Substitutions in a nanobody against an actinomycete glutathione S-transferase

A tryptophan on an accessible β-strand is the landmark of this site on glutathione S-transferase from Actinomycetes. It lies between a valine and a glutamate, with a proline leading into the strand. A tyrosine-glycine-proline loop and the end of a helix complete the surface.

The target sequence was: MILHICPRDAWDPSAASYEGDTLATEGFIHCSPPDWVHVPATARFRGRTDLLVLEIDPALVDVPVVWEDGVPPSPDGRQFPHIYGPLPVSAVMTVSPYPPREDGSFPPLG

The starting nanobody, numbered sequentially along its chain and not by an antibody scheme, was: EVQLVESGGGVVQPGGSLRLSCAASGFTFSLSIMYWYRQAAGIERELIASIFYNGFTFYVDSVKGRFTISRDNSENTMYLQMNSLRAEDTGLYYCARRVLYRRGGQLYSSPDNDYWGQGTLVTVSS

Modelled complex:
């Protein structure tokens, strides 16, 4: 399983595919392993209360999923899964709210 | 050794067209991401388009709809069809690559390499 974070208003379960806001600007959808998703969540979305976590089965994704450096690169060399194309909604197994802690940081999920 | 050789540049009037080629060798082209960059005088190289081994493409907004990237894996060659050329498209055009590999059923990329050819010059002038 790989995870993607998006605002609630960006997710449409009735659509055929999901693009997010980075596919058009960066060329891929940012994802994270479950045990590390809280790091980019806190860096990018600190304090946001409207976030969802999409749990994605990479075997059901029909565009390339490439493990590579994050943006920016992680200091420990950790690689992240990037989806290079529209994400089929059918590859999303679970959608859950992802609320921050009181200090605005996000808890680990893995 | 890795080689990337750009060709097809030239002088063209605004509104004209050119087709660039990038001949590649020294790596597994059929499992790669290929890129076109351009560099105008006094500016850093900028990415303009990319293409995956399976044909999936990305374009920056300034060329979208005017430029078409393509590849021929049997000839180890990538192309850039440039239509509706404008003066701001003038510059040196370079190709670049990232090699992909599979490990444990997952796809990974190499880090970007600093393998640049001489580039091919495109001049758009009236």
């Amino acid at each position: 399983m790989i995870l993607h974070i998006c605002p609630r208003d960006a997710w449409d379960p009735s659509a055929a595919s999901y693009e997010g806001d980075t596919l058009a600007t960066e060329g891929f959808i940012h994802c994270s392993p479950p045990d590390w998703v809280h790091v980019p969540a806190t860096a990018r979305f600190r304090g946001r209360t409207d976030l969802l976590v999409l749990e994605i089965d990479p075997a059901l994704v029909d565009v390339p999923v490439v493990w590579e450096d994050g943006v920016p690169p992680s200091p420990d060399g950790r690689q992240f899964p990037h989806i290079y194309g529209p994400l089929p909604v059918s590859a999303v197994m679970t959608v859950s709210p992802y609320p921050p802690r009181e200090d605005g940081s996000f808890p680990p999920l893995g | 050794e890795v080689q990337l050789v750009e060709s097809g540049g030239g002088v063209v009037q605004p509104g004209g067209s050119l087709r660039l080629s990038c001949a590649a060798s020294g790596f597994t082209f059929s499992l790669s991401i290929m890129y076109w960059y351009r560099q105008a005088a006094g500016i850093e190289r900028e990415l303009i388009a990319s293409i995956f081994y399976n044909g999936f493409t990305f374009y920056v907004d300034s060329v979208k709809g005017r430029f078409t990237i393509s590849r021929d894996n049997s000839e180890n060659t990538m192309y850039l069809q440039m239509n509706s050329l404008r003066a701001e498209d003038t510059g040196l055009y370079y190709c670049a690559r990232r090699v992909l590999y599979r490990r444990g059923g997952q796809l990974y990329s190499s880090p970007d390499n600093d393998y640049w050819g001489q580039g091919t010059l495109v001049t758009v002038s009236s």

In the starting model, the binder's CDR2 laid Phe52 against target Pro64, Val66 and Tyr84, Phe56 against target Tyr84, Gly85 and Pro86, and Phe58 against target Glu26 and Gly27. CDR3 engaged the target strand from Val66 through Trp67 to Glu68. Each design was made from the best one so far, its parent, and compared with it. All structures and effects described here were computed, and none was measured experimentally.

Leu107Ile, in CDR3, was predicted to destabilize the complex. The leucine had rested on target Val66 while its main chain hydrogen-bonded to that of target Trp67. The isoleucine design could not be placed reliably, so its contacts were unknown. Isoleucine branches next to the backbone, and that shape may have fitted poorly where the two chains ran so close.

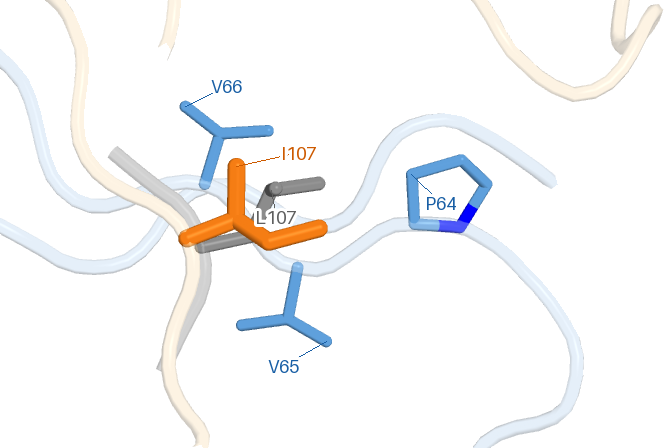
Leu107Ile beside target Pro64, Val65 and Val66, with the old side chain in gray, the new one in orange and target residues in blue. Here and below, any dashes link polar atoms that lie close in one sampled model; some don't hold up in repeat predictions, and the text doesn't count them.

Ser109Gly, further along CDR3, was predicted to be tolerated but brought no gain, so the serine stayed. Its hydrogen bond to target Glu68 gave way to a main-chain bond between the glycine and target Trp67. One polar interaction plausibly paid for the other.

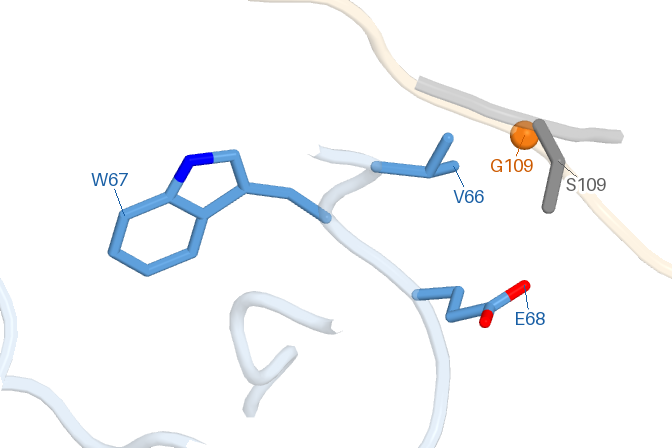
Ser109Gly alongside target Val66, Trp67 and Glu68.

The predicted effect of Tyr53Phe, in CDR2, was neutral, and the parent was retained. The tyrosine had only grazed target Pro64, and the phenylalanine made no consistent contact. The hydroxyl therefore seemed to contribute little in this arrangement.

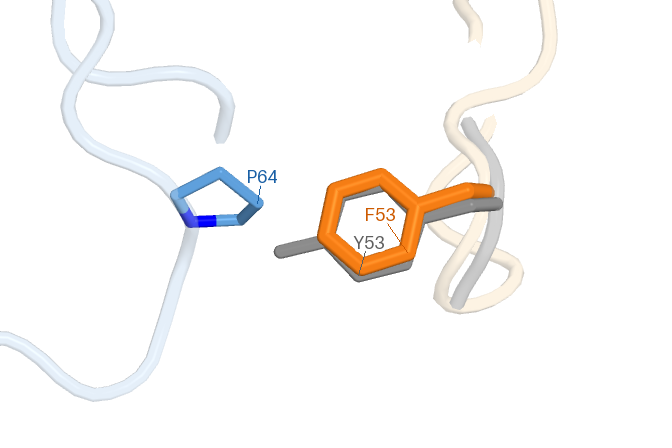
Tyr53Phe with target Pro64.

Tyr108Asp, in CDR3, underperformed in silico. The tyrosine had lain against target Trp67 and Gln79, whereas the aspartate design gave no trustworthy model of the complex. A short carboxylate cannot supply the broad face that a ring offers to tryptophan, and its charge may also have been unwelcome near target Glu68.

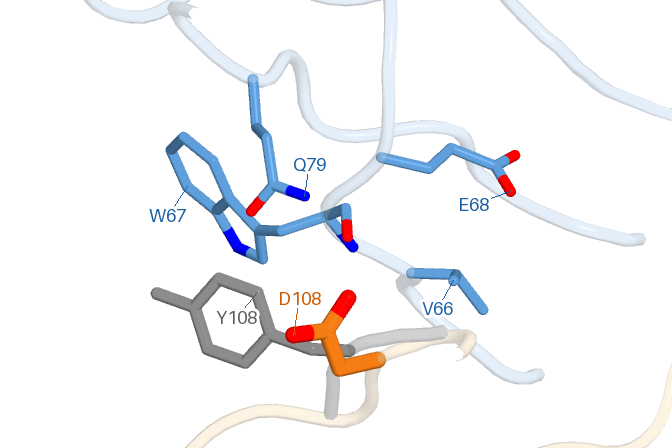
Tyr108Asp near target Val66, Trp67, Glu68 and Gln79.

With Gln106Tyr, also in CDR3, the design performed on a par with its parent in silico and was not carried forward. Both glutamine and tyrosine leaned on target Trp67. Aromatic rings often pair well with tryptophan, but here glutamine apparently covered the available surface adequately.

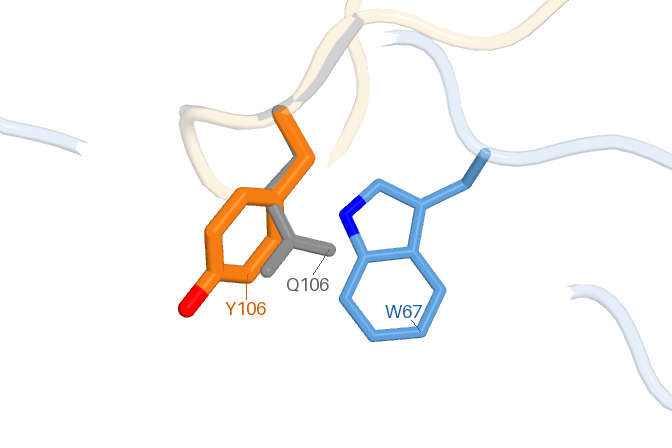
Gln106Tyr next to target Trp67.

Phe56Tyr, in CDR2, was predicted to be damaging. The phenylalanine had covered the target loop at Tyr84, Gly85 and Pro86, and with tyrosine the binder's placement became uncertain. The added hydroxyl may have been awkward to accommodate as the ring sat in this particular parent, though there was no dependable structure to confirm that.

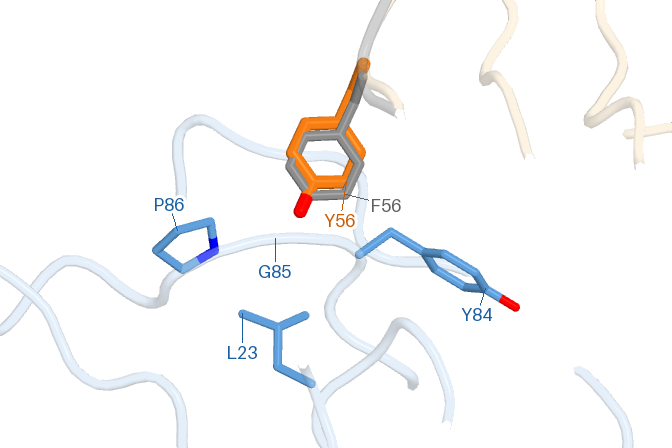
Phe56Tyr with target Leu23, Tyr84, Gly85 and Pro86.

Arg98Lys, at the base of CDR3, was predicted to stabilize the complex, and this design became the parent. Lysine preserved the salt bridge that arginine had made with target Glu68. Elsewhere, Ile33 of the binder's CDR1 came against target Tyr84, while binder Tyr108 left target Gln79. Since the charge was unchanged, the benefit probably came from geometry, with the slimmer lysine satisfying the glutamate while letting the neighboring loops settle differently.

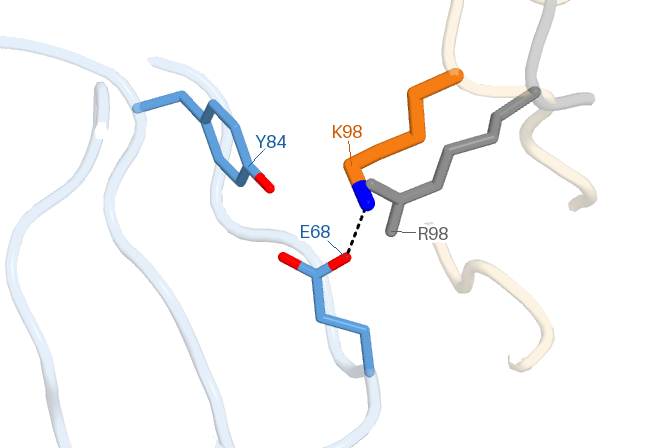
Arg98Lys with target Glu68 and Tyr84.

On the Lys98 parent, Leu107Val had a negative predicted effect. Leucine had provided the contact with target Val66 and the backbone bond to target Trp67, and no convincing arrangement emerged with valine. Valine is shorter than leucine and shares isoleucine's β-branch, so the two results suggested that hydrophobicity alone was insufficient at this CDR3 position.

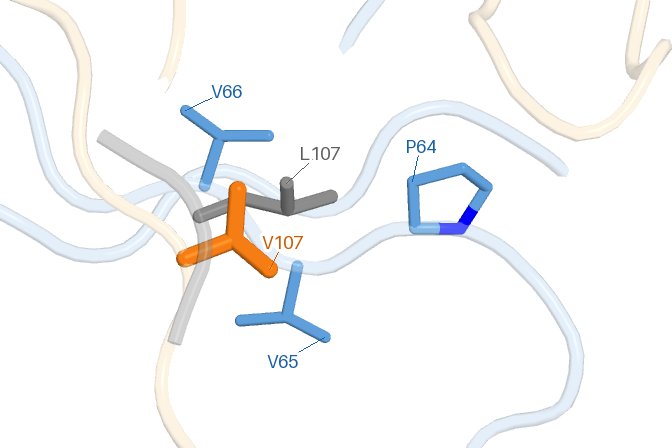
Leu107Val beside target Pro64, Val65 and Val66.

Phe56Tyr, now in the presence of Lys98, was predicted to be tolerated, with no advantage that would displace the parent. Here the phenylalanine touched only target Gly85, while tyrosine reached target Val63, Tyr84 and Gly85, and binder Ser109 came against target Glu68. The wider contact may have been offset by the cost of partly desolvating a hydroxyl. The same substitution had been damaging earlier, so its effect depended on the rest of the binder.

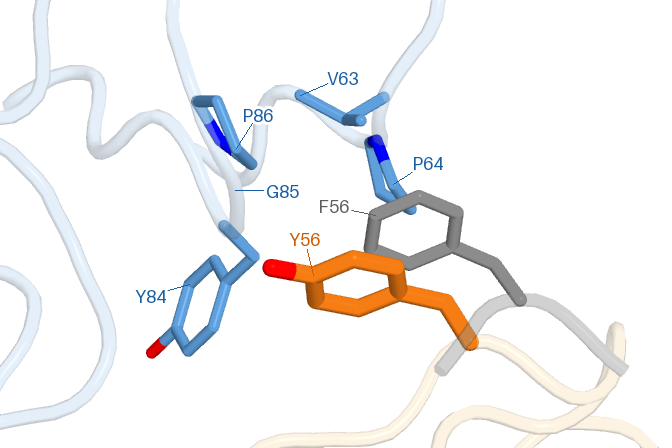
Phe56Tyr among target Val63, Pro64, Tyr84, Gly85 and Pro86.

Ser109Gly, repeated on the Lys98 background, outperformed its parent in silico and was carried forward. In that parent, the serine already shared a main-chain hydrogen bond with target Trp67 and also had a backbone-mediated bond to target Gln79. Glycine kept only the bond to Trp67, so the contacts did not explain the gain. Its small size and conformational freedom may have let CDR3 follow the strand with less strain, although no benefit had appeared alongside Arg98.

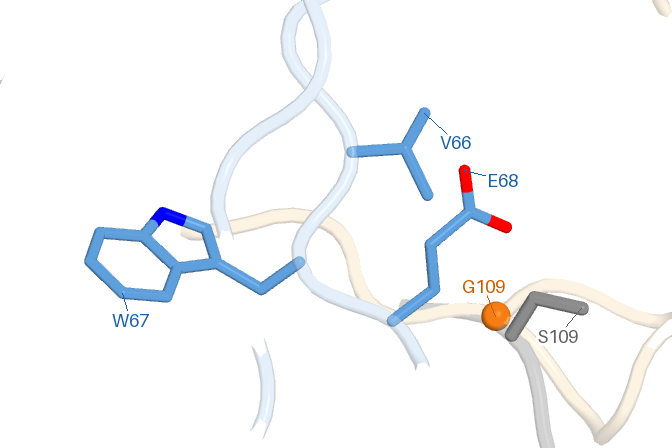
Ser109Gly against the target strand at Val66, Trp67 and Glu68.

Phe56Ile, made on the parent carrying Lys98 and Gly109, was predicted to destabilize the complex. In this model the CDR2 phenylalanine rested on target Pro64, as did the isoleucine, and binder Lys98 even gained a hydrogen bond to target Tyr84. These contacts gave no clear reason for the loss. A flat ring may simply have matched the surface better than a branched aliphatic group.

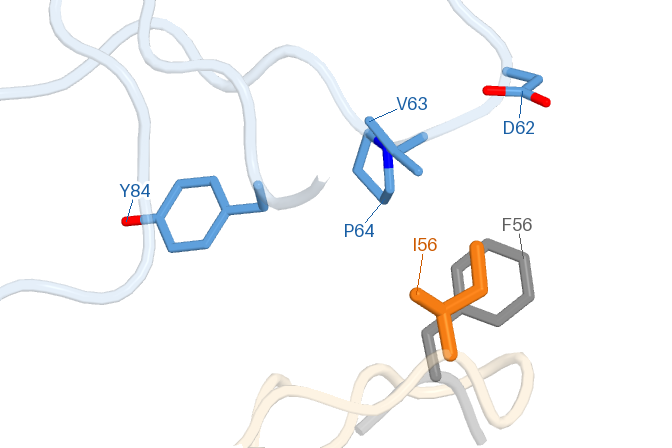
Phe56Ile near target Asp62, Val63, Pro64 and Tyr84.

For Phe52Tyr, in CDR2, the predicted effect was strongly negative. The phenylalanine had occupied a largely nonpolar patch formed by target Pro64, Val66 and Tyr84, and the tyrosine design found no well-defined position on the target. If the ring already filled the available space, extending it by a hydroxyl would have crowded the interface.

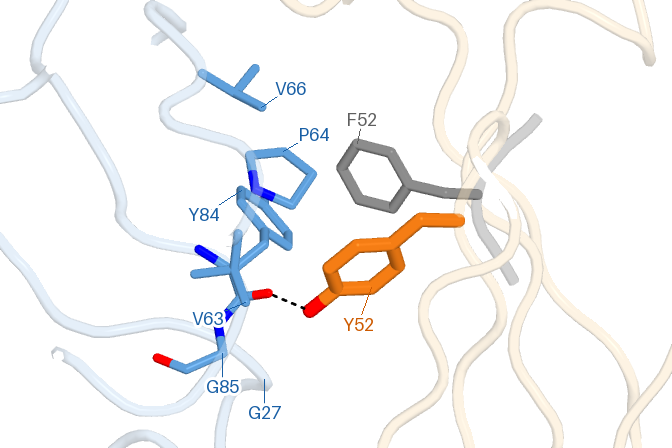
Phe52Tyr with target Pro64, Val66, Tyr84 and their neighbors.

Gly109His was predicted to be severely damaging. Glycine had held this part of CDR3 to the backbone of target Trp67, and with histidine the complex could no longer be modelled with confidence. Serine had been workable here and glycine as good or better, which suggested that the close approach of the main chains left little room for an imidazole ring.

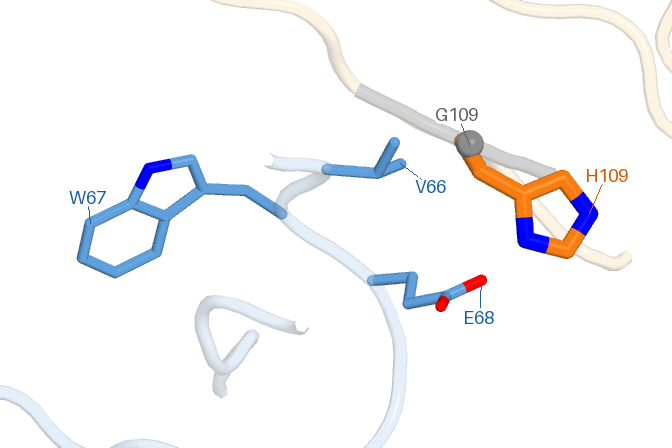
Gly109His alongside target Val66, Trp67 and Glu68.

Leu107Phe underperformed by a wide margin in silico. Whether leucine's contact with target Val66 and its backbone bond to target Trp67 had any counterpart in the new design was unclear, because the model was unreliable. Phenylalanine kept the position nonpolar, but its larger, rigid ring may have held CDR3 away from the strand.

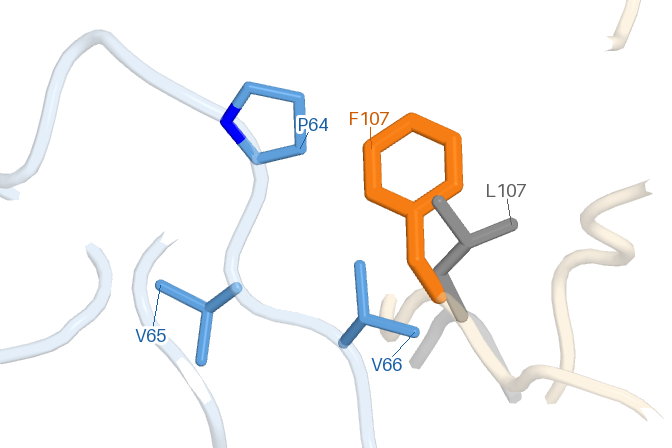
Leu107Phe near target Pro64, Val65 and Val66.

Leu107Asn was predicted to destabilize the complex greatly. Again, no credible binding geometry replaced the one in which leucine met target Val66 and Trp67. Asparagine branches at the same carbon as leucine, but its polar amide is a poor partner for valine. Taken together, the substitutions at this position implied that both leucine's shape and its nonpolar character mattered.

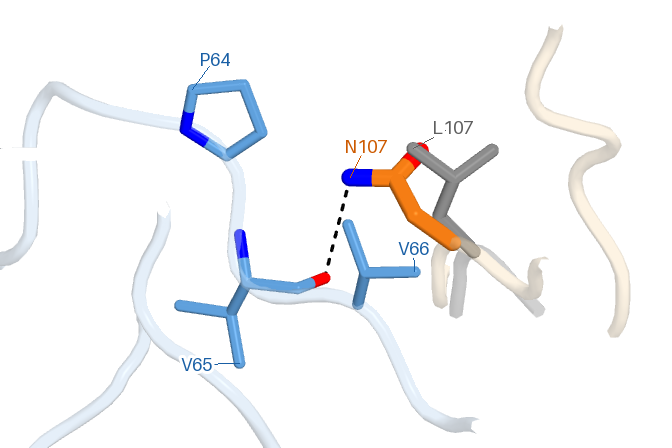
Leu107Asn with target Pro64, Val65 and Val66.

Phe52Thr, in CDR2, was predicted to be highly advantageous, and the design became the new parent. Threonine stayed against target Pro64 and Tyr84 but did not reach target Val66 as the ring had. Around it, binder Tyr53 and Asn54 closed onto target Pro64, and binder Phe56 reached target Leu23. Binder Leu107 lost its contact with target Val66 while keeping the backbone bond to target Trp67.

A reasonable inference was that the bulky ring had propped CDR2 away from the surface, and that a smaller residue let more of the loop engage. That would also fit the poor result with tyrosine. Both replacements carried a hydroxyl, so size looked like the more important difference.

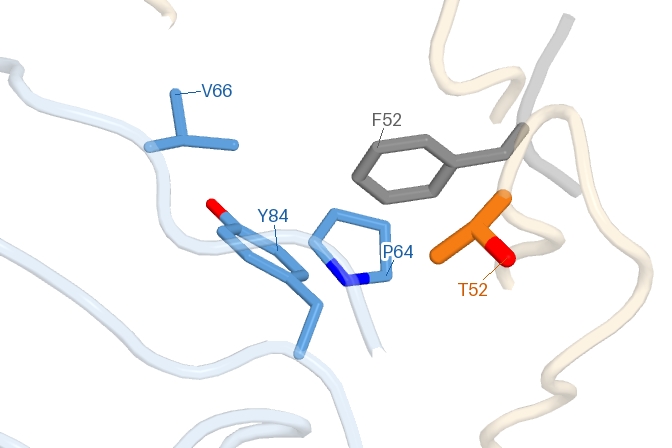
Phe52Thr facing target Pro64, Val66 and Tyr84.

On the Thr52 parent, Phe58Asn in CDR2 had a large negative predicted effect. The ring had spread across target Ala24, Thr25, Glu26 and Gly27, where the helix runs into a loop. Asparagine touched only Glu26, hydrogen-bonding to its backbone, and the binder shifted on the target. Binder Tyr53 and Asn54 came off target Pro64, and binder Phe56 left target Leu23. New contacts from binder Ile33 to target Val66 and from binder Tyr35 to target Glu68, the latter including a hydrogen bond, did not compensate. The phenylalanine had probably helped to seat the whole of CDR2.

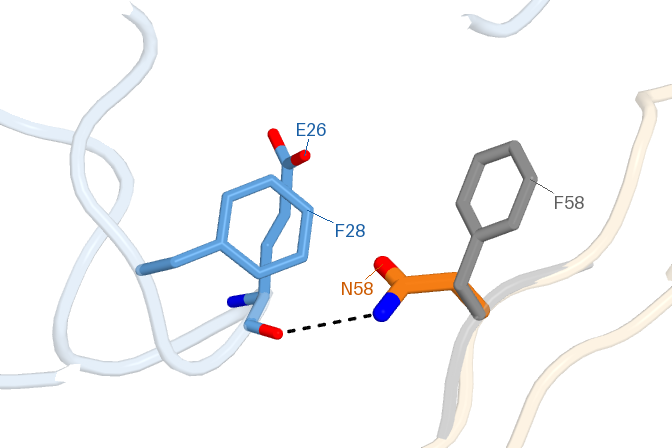
Phe58Asn near target Glu26 and Phe28, with the old binder superposed on the new pose.

The best design overall combined Phe52Thr, Arg98Lys and Ser109Gly. It far outperformed the starting nanobody in silico, and its interface was modelled with confidence.

Its sequence was: EVQLVESGGGVVQPGGSLRLSCAASGFTFSLSIMYWYRQAAGIERELIASITYNGFTFYVDSVKGRFTISRDNSENTMYLQMNSLRAEDTGLYYCARKVLYRRGGQLYGSPDNDYWGQGTLVTVSS

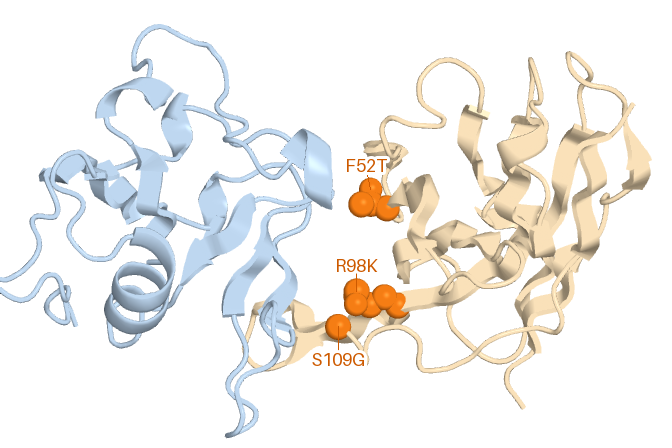
The whole final complex, with the target in pale blue, the binder in pale orange and the side chains that differ from the start as orange spheres.

Along the target strand, the predictions favored a CDR3 that paired its backbone with target Trp67 through binder Leu107 and Gly109, with binder Gln106 and Tyr108 lying against the same tryptophan. Leucine was preferred at 107 over β-branched, aromatic and polar alternatives, although all were tested before Thr52 arrived, and in the final model it was binder Leu100 that covered target Val66. Target Glu68 was better served by lysine than by arginine at binder position 98, and glycine at 109 helped only once that lysine was present. Bulk at 109 and aspartate at 108 were both disfavored.

In CDR2, the predictions favored a small residue, threonine, at binder position 52 against target Pro64 and Tyr84, with phenylalanine at 58 across the end of the target helix. At binder position 56, which ended up against target Leu23 and the Tyr84 loop, nothing tried improved on phenylalanine. Binder positions 53 and 106 each tolerated the one aromatic substitution tested in the starting design. The CDR2 changes to avoid, by these predictions, were a larger ring at 52, a branched aliphatic residue at 56 and a short polar side chain at 58.